The target was a bacterial CENP-V/GFA domain-containing protein.

Target sequence: MLYKGSCHCGKVAFEVEGELEGVVRCNCSICARKGALLWAVPHDKLTLVAWGDDLGRYTFGETKIAHRFCRTCGIHPFAEDTSEGGERSAYININCVIGPDPSTLSIFEFDGRAV

Starting minibinder sequence: GETRRLRYAPHLSPAELKRTAEEAAPELRRIRRAWEAGRLSVDQSADRLAEIARRLRGRDGHDKAAAFIARHGARGVNFVIKYLIVIIAIIQDN

The two are predicted to dock like this:
């Protein structure tokens, strides 16, 4: 199924092909601050359709994940593995996806504060 | 009195959890490939995925993964694989 999404202002927009399943809520420091619900997809299923100069990049810790955000509105629509290896993943923030109602999804909780 | 034994993962320090996630990542990829190729049944996938969940999250992780797959079958396998991909990535990055 094809899903469309964006940041709040629309300057970072994307499409994702896949089945919307395996959604994770994590309470680690960055995930809690983003309020993100994460959906892992193969990176080649994510297509950016608008980004311009507004697509930011934030890394920390081991720098294995790049957190992408809109420089204009501050919303984090997705994150992605920094490695270009064969099974590269993107981590879609479901709250930025148009259509899905999070209350209808099976959400797996992860306590990331212990990390 | 009788001593009751619970089989669950030991409490892990952050460093131990990182090592466990590093070891689990290639194993999860092997399971995913075998599952997608039709070489594992739902039950075989459930056993292996629940064990990865146990190593990362203890008995609670094991039981939640196993129960979800039992309830949802093949769709449950797909869900748990994606869940484990996310939590391994979070653990390794922190």
């Amino acid at each position: 199924m094809l899903y469309k999404g964006s940041c709040h202002c629309g300057k970072v927009a994307f499409e994702v092909e896949g089945e919307l399943e395996g959604v994770v809520r994590c309470n680690c420091s960055i995930c809690a601050r983003k309020g993100a619900l994460l959906w892992a997809v193969p990176h080649d299923k994510l297509t950016l359709v608008a980004w311009g100069d507004d697509l930011g990049r934030y890394t920390f810790g081991e720098t294995k994940i790049a957190h992408r955000f809109c420089r204009t509105c501050g919303i984090h629509p997705f994150a992605e593995d920094t490695s270009e290896g064969g099974e590269r993943s993107a981590y879609i923030n479901i709250n930025c996806v148009i259509g899905p109602d999070p209350s209808t999804l099976s959400i797996f909780e992860f306590d990331g504060r212990a990390v | 009195g009788e001593t009751r034994r619970l089989r669950y993962a030991p409490h892990l320090s952050p460093a131990e959890l990182k090592r466990t996630a590093e070891e689990a990542a290639p194993e999860l990829r092997r399971i995913r490939r075998a599952w997608e190729a039709g070489r594992l049944s739902v039950d075989q996938s459930a056993d292996r995925l629940a064990e990865i969940a146990r190593r990362l999250r203890g008995r609670d992780g094991h039981d939640k993964a196993a129960a979800f797959i039992a309830r949802h079958g093949a769709r449950g396998v797909n869900f748990v694989i994606k869940y484990l991909i996310v939590i391994i990535a979070i653990i390794q990055d922190n």

All structures and changes in binding described here were predicted by computation, and none was measured.

## Candidate 1: I87W+D93Y

I87W+D93Y was predicted to be severely damaging relative to the starting design, the first parent sequence. In the binder's fourth helix, Ile87 had rested against target Phe110, while Asp93 had hydrogen-bonded to the target's loop backbone from Glu62 to Ile65. The mutant could not be placed reliably on the target, so its contacts offered no explanation. Large aromatic rings may have been hard to fit at either site.

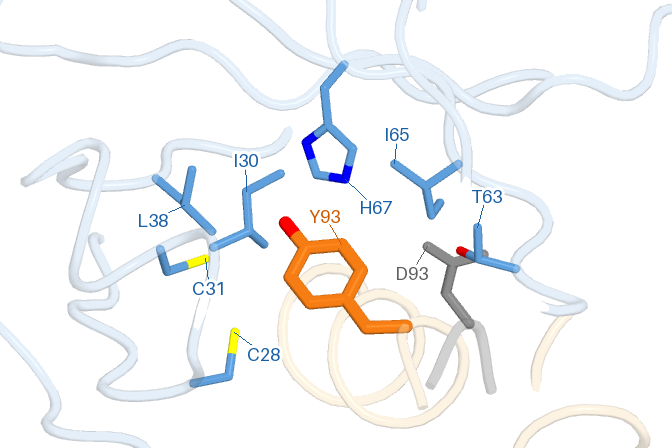
D93Y, with the old side chain in gray, the new one in orange and target residues, including Thr63, Ile65 and His67, in blue. Each close-up shows one of several predicted models, with close polar atoms joined by dashes; the text goes by what most predictions agree on, which may be fewer bonds.

## Candidate 2: R4V

R4V came out far ahead in the prediction and was adopted into the parent sequence. Arg4, in the binder's N-terminal strand, had made no lasting contact. Val4 formed backbone hydrogen bonds with target Ile107 and Glu109 and lay against Phe108 between them. Branched at its beta carbon, valine favors an extended backbone, which probably helped the two strands pair. The binder's fourth helix also gained contacts with target Glu21 and Val23.

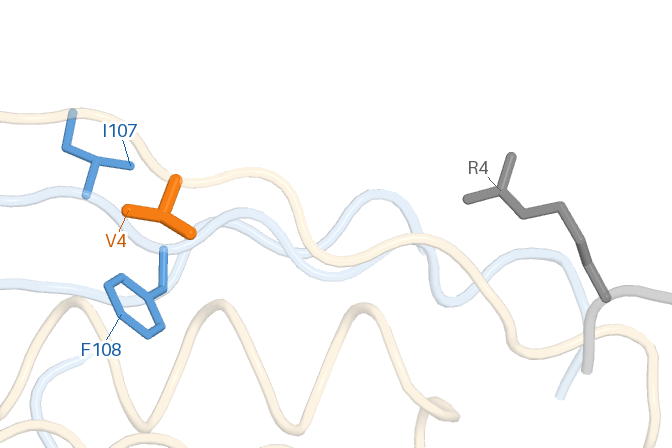
R4V beside target Ile107 and Phe108, with the old binder superimposed on the new pose.

## Candidate 3: F68I+K82R

The predicted effect of F68I+K82R was strongly negative. Phe68, in the binder's third helix, had covered target Ser106 and Phe108, whereas isoleucine only grazed Phe108. In the fourth helix, Lys82 had formed a salt bridge with target Glu21 and a hydrogen bond to the backbone of target Glu19; arginine bonded to the backbone of target Ala40 instead. Keeping the charge thus did not keep the partners, although the lost ring could equally have explained the result.

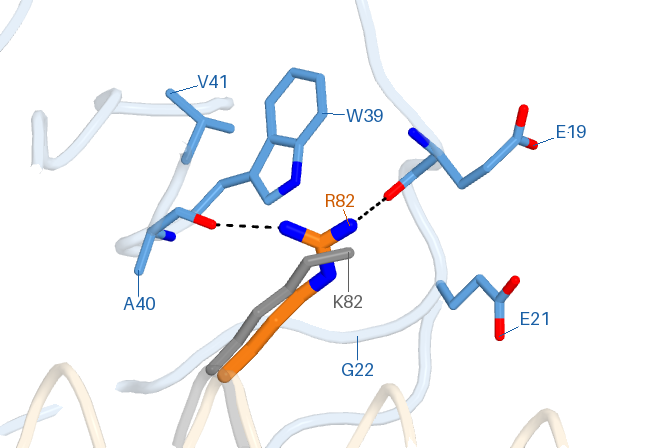
K82R among target residues including Glu19, Glu21 and Ala40.

## Candidate 4: P14Y+A89E

P14Y+A89E was far inferior to the parent sequence by the score. Tyr14, in the binder's first helix, gained a contact with target Val115. Glu89, in the fourth, kept alanine's contacts with target Ile65 and Tyr91 but brought a negative charge close to target Asp81. Repulsion in a partly nonpolar site was a plausible cause, though the proline replacement may also have contributed.

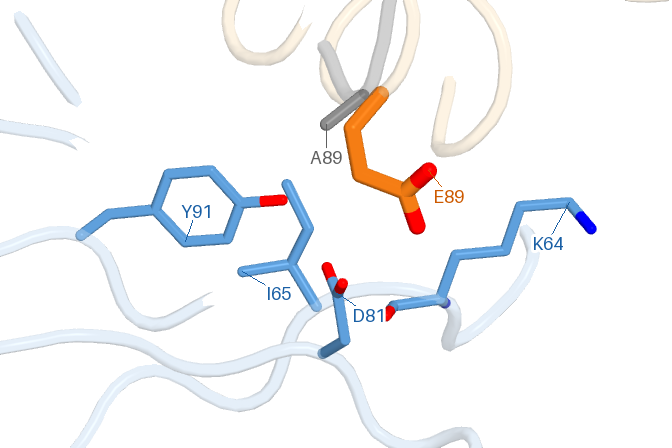
A89E with target Lys64, Ile65, Asp81 and Tyr91.

## Candidate 5: Y83M+N94Q

Y83M+N94Q was predicted to be advantageous, and both mutations were carried forward. Met83, in the binder's fourth helix, met target Val24 and Phe108 as tyrosine had, and the terminal Gln94 retained asparagine's contact with target Val115. Elsewhere, binder Arg5 gained a salt bridge with target Glu109, and binder Leu17 and Val86 reached target Val115 and Ala40, respectively. Flexible methionine may have let the helix settle more comfortably on this nonpolar surface, but neither mutation was tested alone.

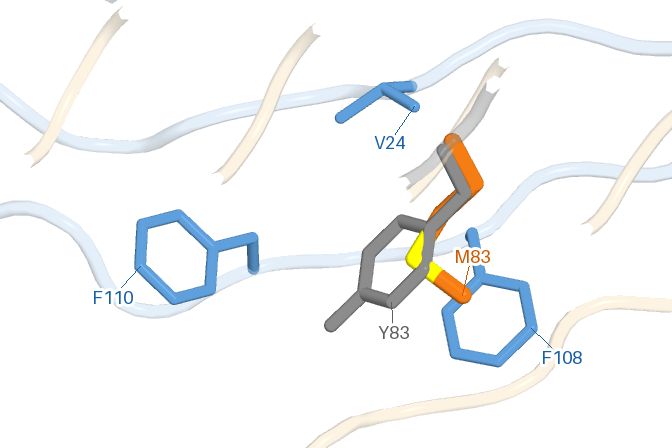
Y83M with target Val24, Phe108 and Phe110.

## Candidate 6: Y8N+D93T

Y8N+D93T fell behind the new parent sequence in the prediction. In the loop after the binder's strand, Asn8 gave up tyrosine's contact with target Ala114. Near the end of the fourth helix, Thr93 touched target Ile65 and hydrogen-bonded to target His67, but lacked the bonds Asp93 had made to the target backbone from Glu62 to Lys64. A carboxylate accepts hydrogen bonds from backbone amides well, so this was probably a poor exchange, though its cost could not be separated from that of Y8N.

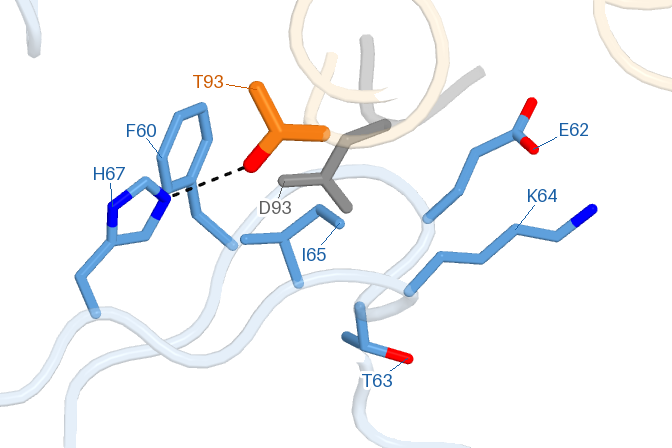
D93T with target residues including Glu62, Thr63, Lys64, Ile65 and His67.

## Candidate 7: E2R+R75P

E2R+R75P was predicted to be highly deleterious. In the binder's strand, Arg2 lost the backbone pairing of Glu2 with target Ile107. The bond from binder Gly1 to target Ser103 and the salt bridge from binder Arg5 to target Glu109 also disappeared, suggesting a loosened strand. In the fourth helix, Pro75 scarcely reached target Glu21, against which arginine had lain. Proline lacks an amide hydrogen and can disturb a helix, so either mutation could have been responsible.

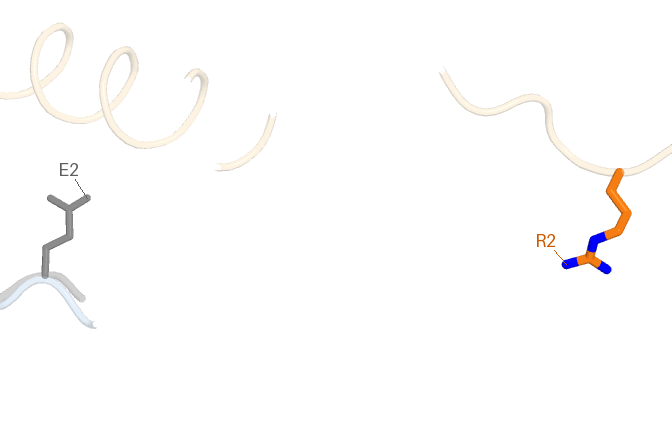
E2R, with the old binder overlaid on the new pose and no target residue near enough to be drawn.

## Candidate 8: Y8P+F79A

Y8P+F79A was superior by the score and became the parent sequence. Pro8 preserved the binder loop's contact with target Ala114. In the fourth helix, Phe79 had spread across target Glu21, Gly22, Val23, Ser106 and Phe108, while alanine touched only Glu21. Contacts appeared elsewhere, however, joining binder Glu2, Lys82 and Ile91 to target Ser106, Glu21 and Val115, respectively. Removing the ring may have eased the overall fit, or proline may have steadied the loop. In either case, a side chain with many neighbors was dispensable in this pairing.

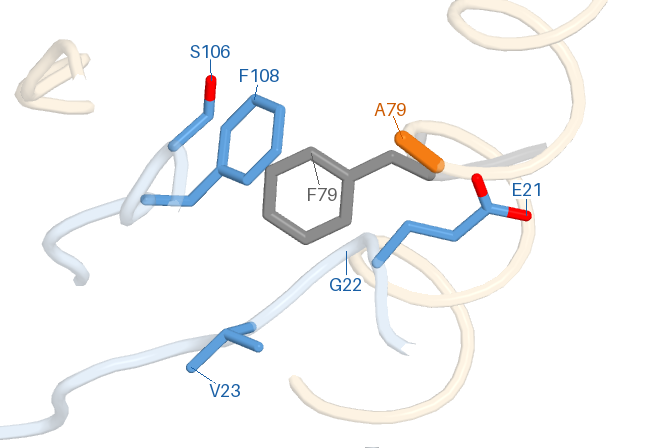
F79A with target Glu21, Gly22, Val23, Ser106 and Phe108.

## Candidate 9: R29N+I90F

R29N+I90F was predicted to be neutral, leaving the parent sequence unchanged. Asn29, in the binder's first helix, still leaned on target Glu87. In the fourth helix, Phe90 exchanged isoleucine's partners, target Cys26 and Phe110, for target Cys31, Leu38, Ile65 and Tyr91. Binder Ile91 and Gln94 meanwhile lost touch with target Val115, so the new nonpolar contacts may simply have offset those surrendered.

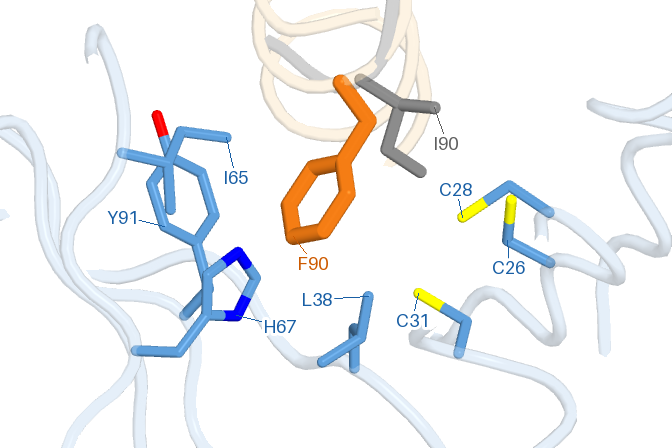
I90F among target residues including Cys26, Cys31, Leu38, Ile65 and Tyr91.

## Candidate 10: F68L+A79F

F68L+A79F came out far behind in the prediction. Leu68, in the binder's third helix, kept the contact with target Phe108 but not that with Ser106. The restored Phe79 in the fourth helix reached only target Glu21, adding bulk without recovering its earlier partners. Binder Leu6 gained contacts along the target strand, while binder Glu2, Arg5 and Arg57 each lost one. As with F68I, a missing ring at position 68 accompanied a large decline, but again a second mutation clouded the cause.

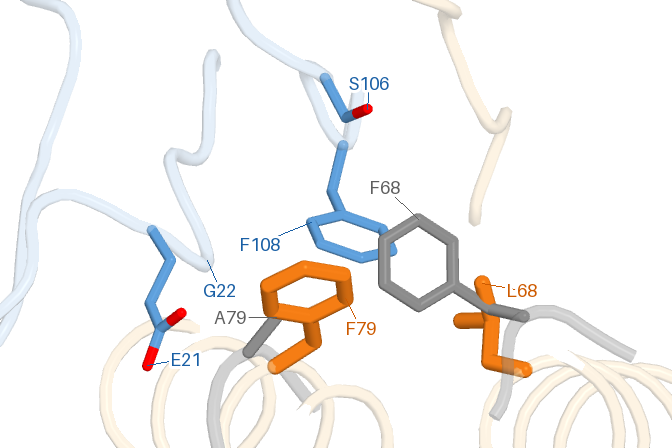
F68L+A79F with target Glu21, Gly22, Ser106 and Phe108.

## Candidate 11: T3H+R29Y

T3H+R29Y was predicted to be tolerated, with no gain, and was not retained. In the binder's strand, Thr3 had rested against target Glu109; histidine hydrogen-bonded to that residue and touched target Ile107. Tyr29, in the first helix, met target Glu87 just as arginine and asparagine had, suggesting that this position demanded little of its side chain.

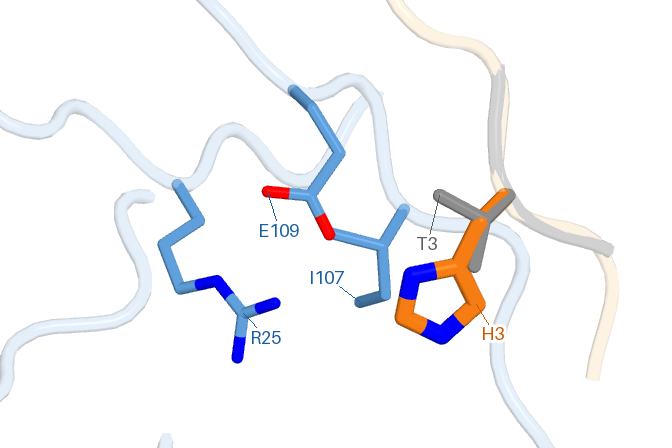
T3H with target Arg25, Ile107 and Glu109.

## Candidate 12: R5K+R32S

R5K+R32S came out about level with the parent sequence, which was kept. Lys5, in the binder's strand, only brushed target Glu109, losing arginine's salt bridge. Ser32, in the first helix, likewise gave up a bridge to target Glu87. These ion pairs apparently contributed little, as is common where water competes for charged groups.

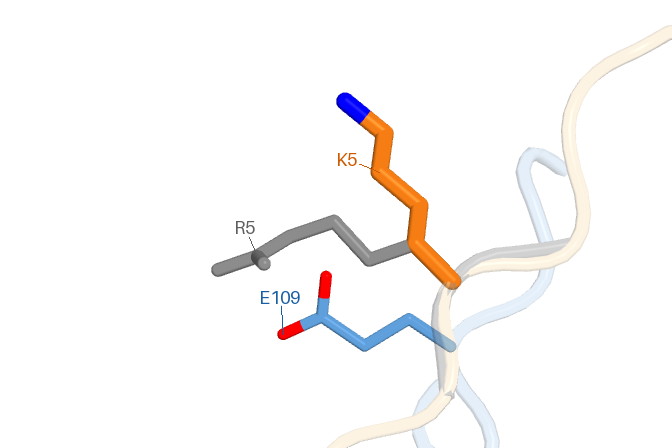
R5K beside target Glu109.

## Candidate 13: P8V+A79R

For P8V+A79R, the predicted effect was sharply negative. Val8, in the binder's loop, touched target Asp111 as well as Ala114. Arg79, in the fourth helix, formed a salt bridge with target Glu21 and reached target Gly22 and Phe108. Only the contact of binder Glu2 with target Ser106 was lost, so the contacts did not readily explain the decline. Crowding at position 79 would have agreed with the phenylalanine results, but the loss of proline's rigidity was another possibility.

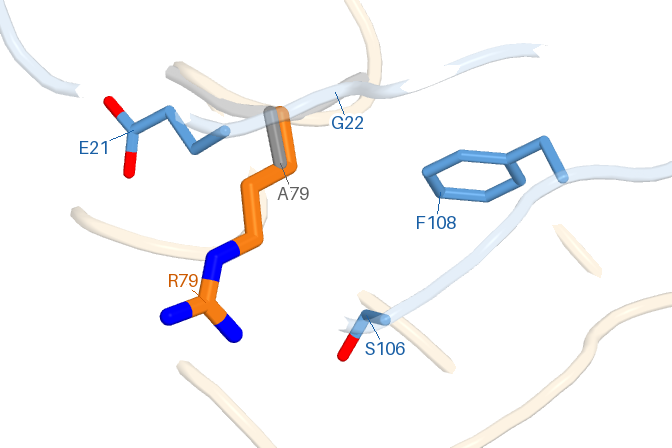
A79R with target Glu21, Gly22, Ser106 and Phe108.

## Candidate 14: E22D+Q94F

E22D+Q94F made no appreciable difference to the prediction and was set aside. Asp22, in the binder's first helix, formed a salt bridge with target Lys64, which glutamate had only skimmed. The terminal Phe94 kept glutamine's contact with target Val115 and added target Gly112. These gains may have been balanced by losses nearby, where binder Ile91 left target Val115 and binder Asp93 lost its bond to the backbone of target Ile65.

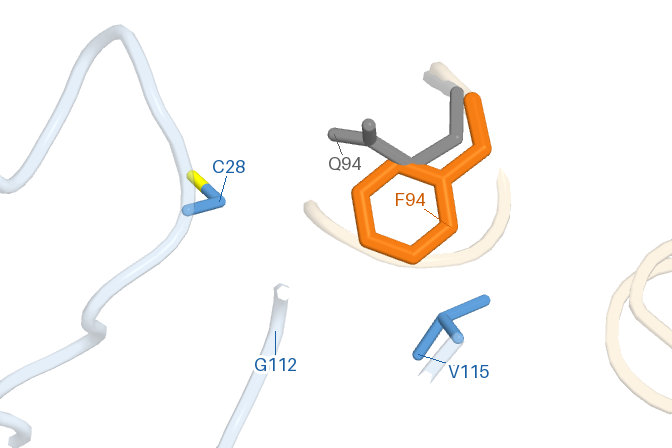
Q94F with target Cys28, Gly112 and Val115.

## Candidate 15: L6H

The single mutation L6H was predicted to be damaging. Leu6, in the binder's strand, had paired through its backbone with target Glu109, whereas histidine held no persistent contact. Binder Thr3 and Arg5 also ceased to lie against that glutamate. The more polar side chain probably unsettled the strand, illustrating how a backbone hydrogen bond can depend on the identity of the residue that makes it.

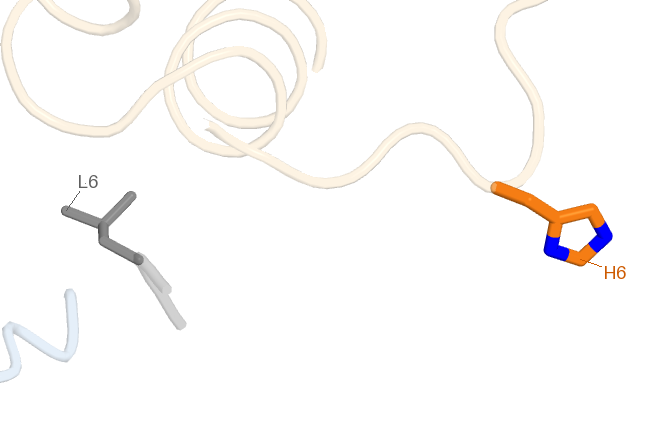
L6H, with the old binder superimposed on the new pose and no target residue within drawing range.

## Candidate 16: P14A+K18R

The predicted effect of P14A+K18R was negligible, and the parent sequence stood. Both mutations lay in the binder's first helix. Ala14 retained only a trace of proline's contact with target Val115, and Arg18 lost lysine's salt bridge with target Glu62. Binder Asp93 also traded a bond to the backbone of target Thr63 for one to target His67. Neither of the original first-helix contacts appeared essential.

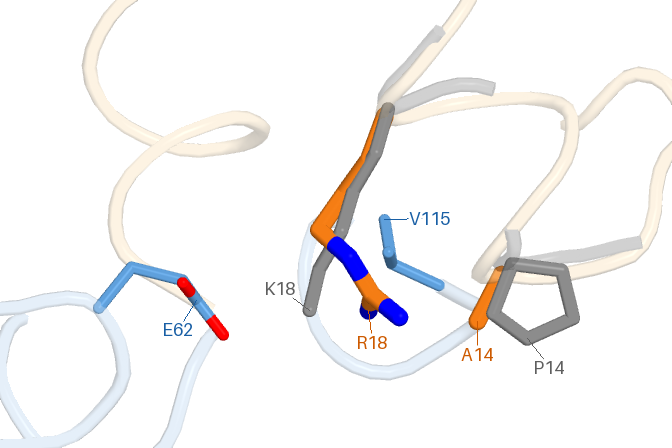
P14A+K18R with target Glu62 and Val115.

## Candidate 17: E2W+I91Y

By the score, E2W+I91Y was greatly inferior to the parent sequence. Trp2 maintained the binder strand's backbone bond with target Ile107 but lost the contact with target Ser106. In the fourth helix, Ile91 had nestled against target Phe110 and Val115, while tyrosine found no stable partner. Binder Asp93 also lost its bonds to target Glu62 and Ile65. An oversized residue at position 91 may have displaced the end of the helix, although a cost from replacing Glu2 could not be excluded.

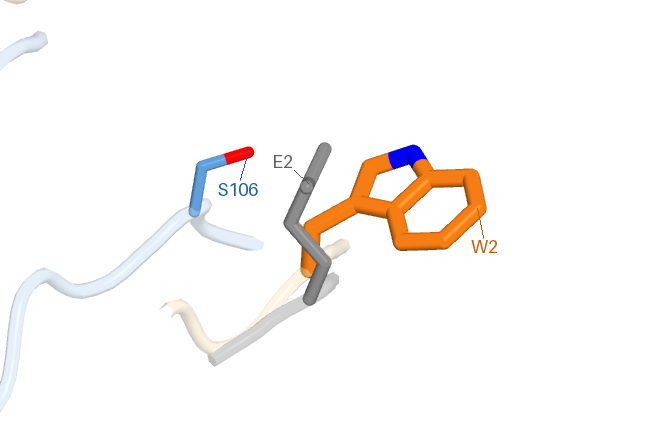
E2W beside target Ser106.

## What the predictions favored

The best design was candidate 8, which carried R4V+Y8P+F79A+Y83M+N94Q. It came out far ahead of the start, with a confidently predicted interface.

Final sequence: GETVRLRPAPHLSPAELKRTAEEAAPELRRIRRAWEAGRLSVDQSADRLAEIARRLRGRDGHDKAAAFIARHGARGVNAVIKMLIVIIAIIQDQ

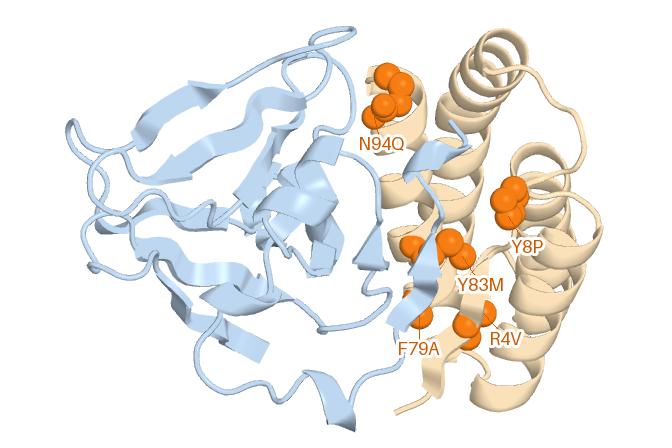
The final complex, with the target in pale blue, the binder in pale orange and side chains differing from the start as orange spheres.

The predictions favored a binder strand paired with the target strand from Ile107 to Glu109. The clearest evidence came from single mutations: nonpolar Val4 was much preferred to arginine, and Leu6 was preferred to histidine. Both candidates that replaced binder Glu2 fared badly, although each carried another mutation.

The favored design also covered the target's nonpolar surface around Val24, Cys26, Leu38, Phe108, Phe110 and Val115. It used binder Met83, Val86, Ile87, Ile90 and Ile91 from the fourth helix, together with aromatic Phe68 from the third. Polar anchors flanked this patch, with binder Lys82 engaging target Glu19 and Glu21, and binder Asp93 holding the target backbone from Glu62 to Ile65.

On the less certain evidence of paired mutations, the predictions favored alanine at binder positions 79 and 89 and proline at 8. They argued against large aromatics at 87, 91 and 93, a negative charge at 89, proline at 75, and replacement of Phe68 or Lys82. Binder position 90 accepted phenylalanine, and positions 3, 29 and 94 were permissive. Peripheral salt bridges came and went with little predicted effect on binding, which appeared to depend more on strand pairing and well-fitted nonpolar side chains.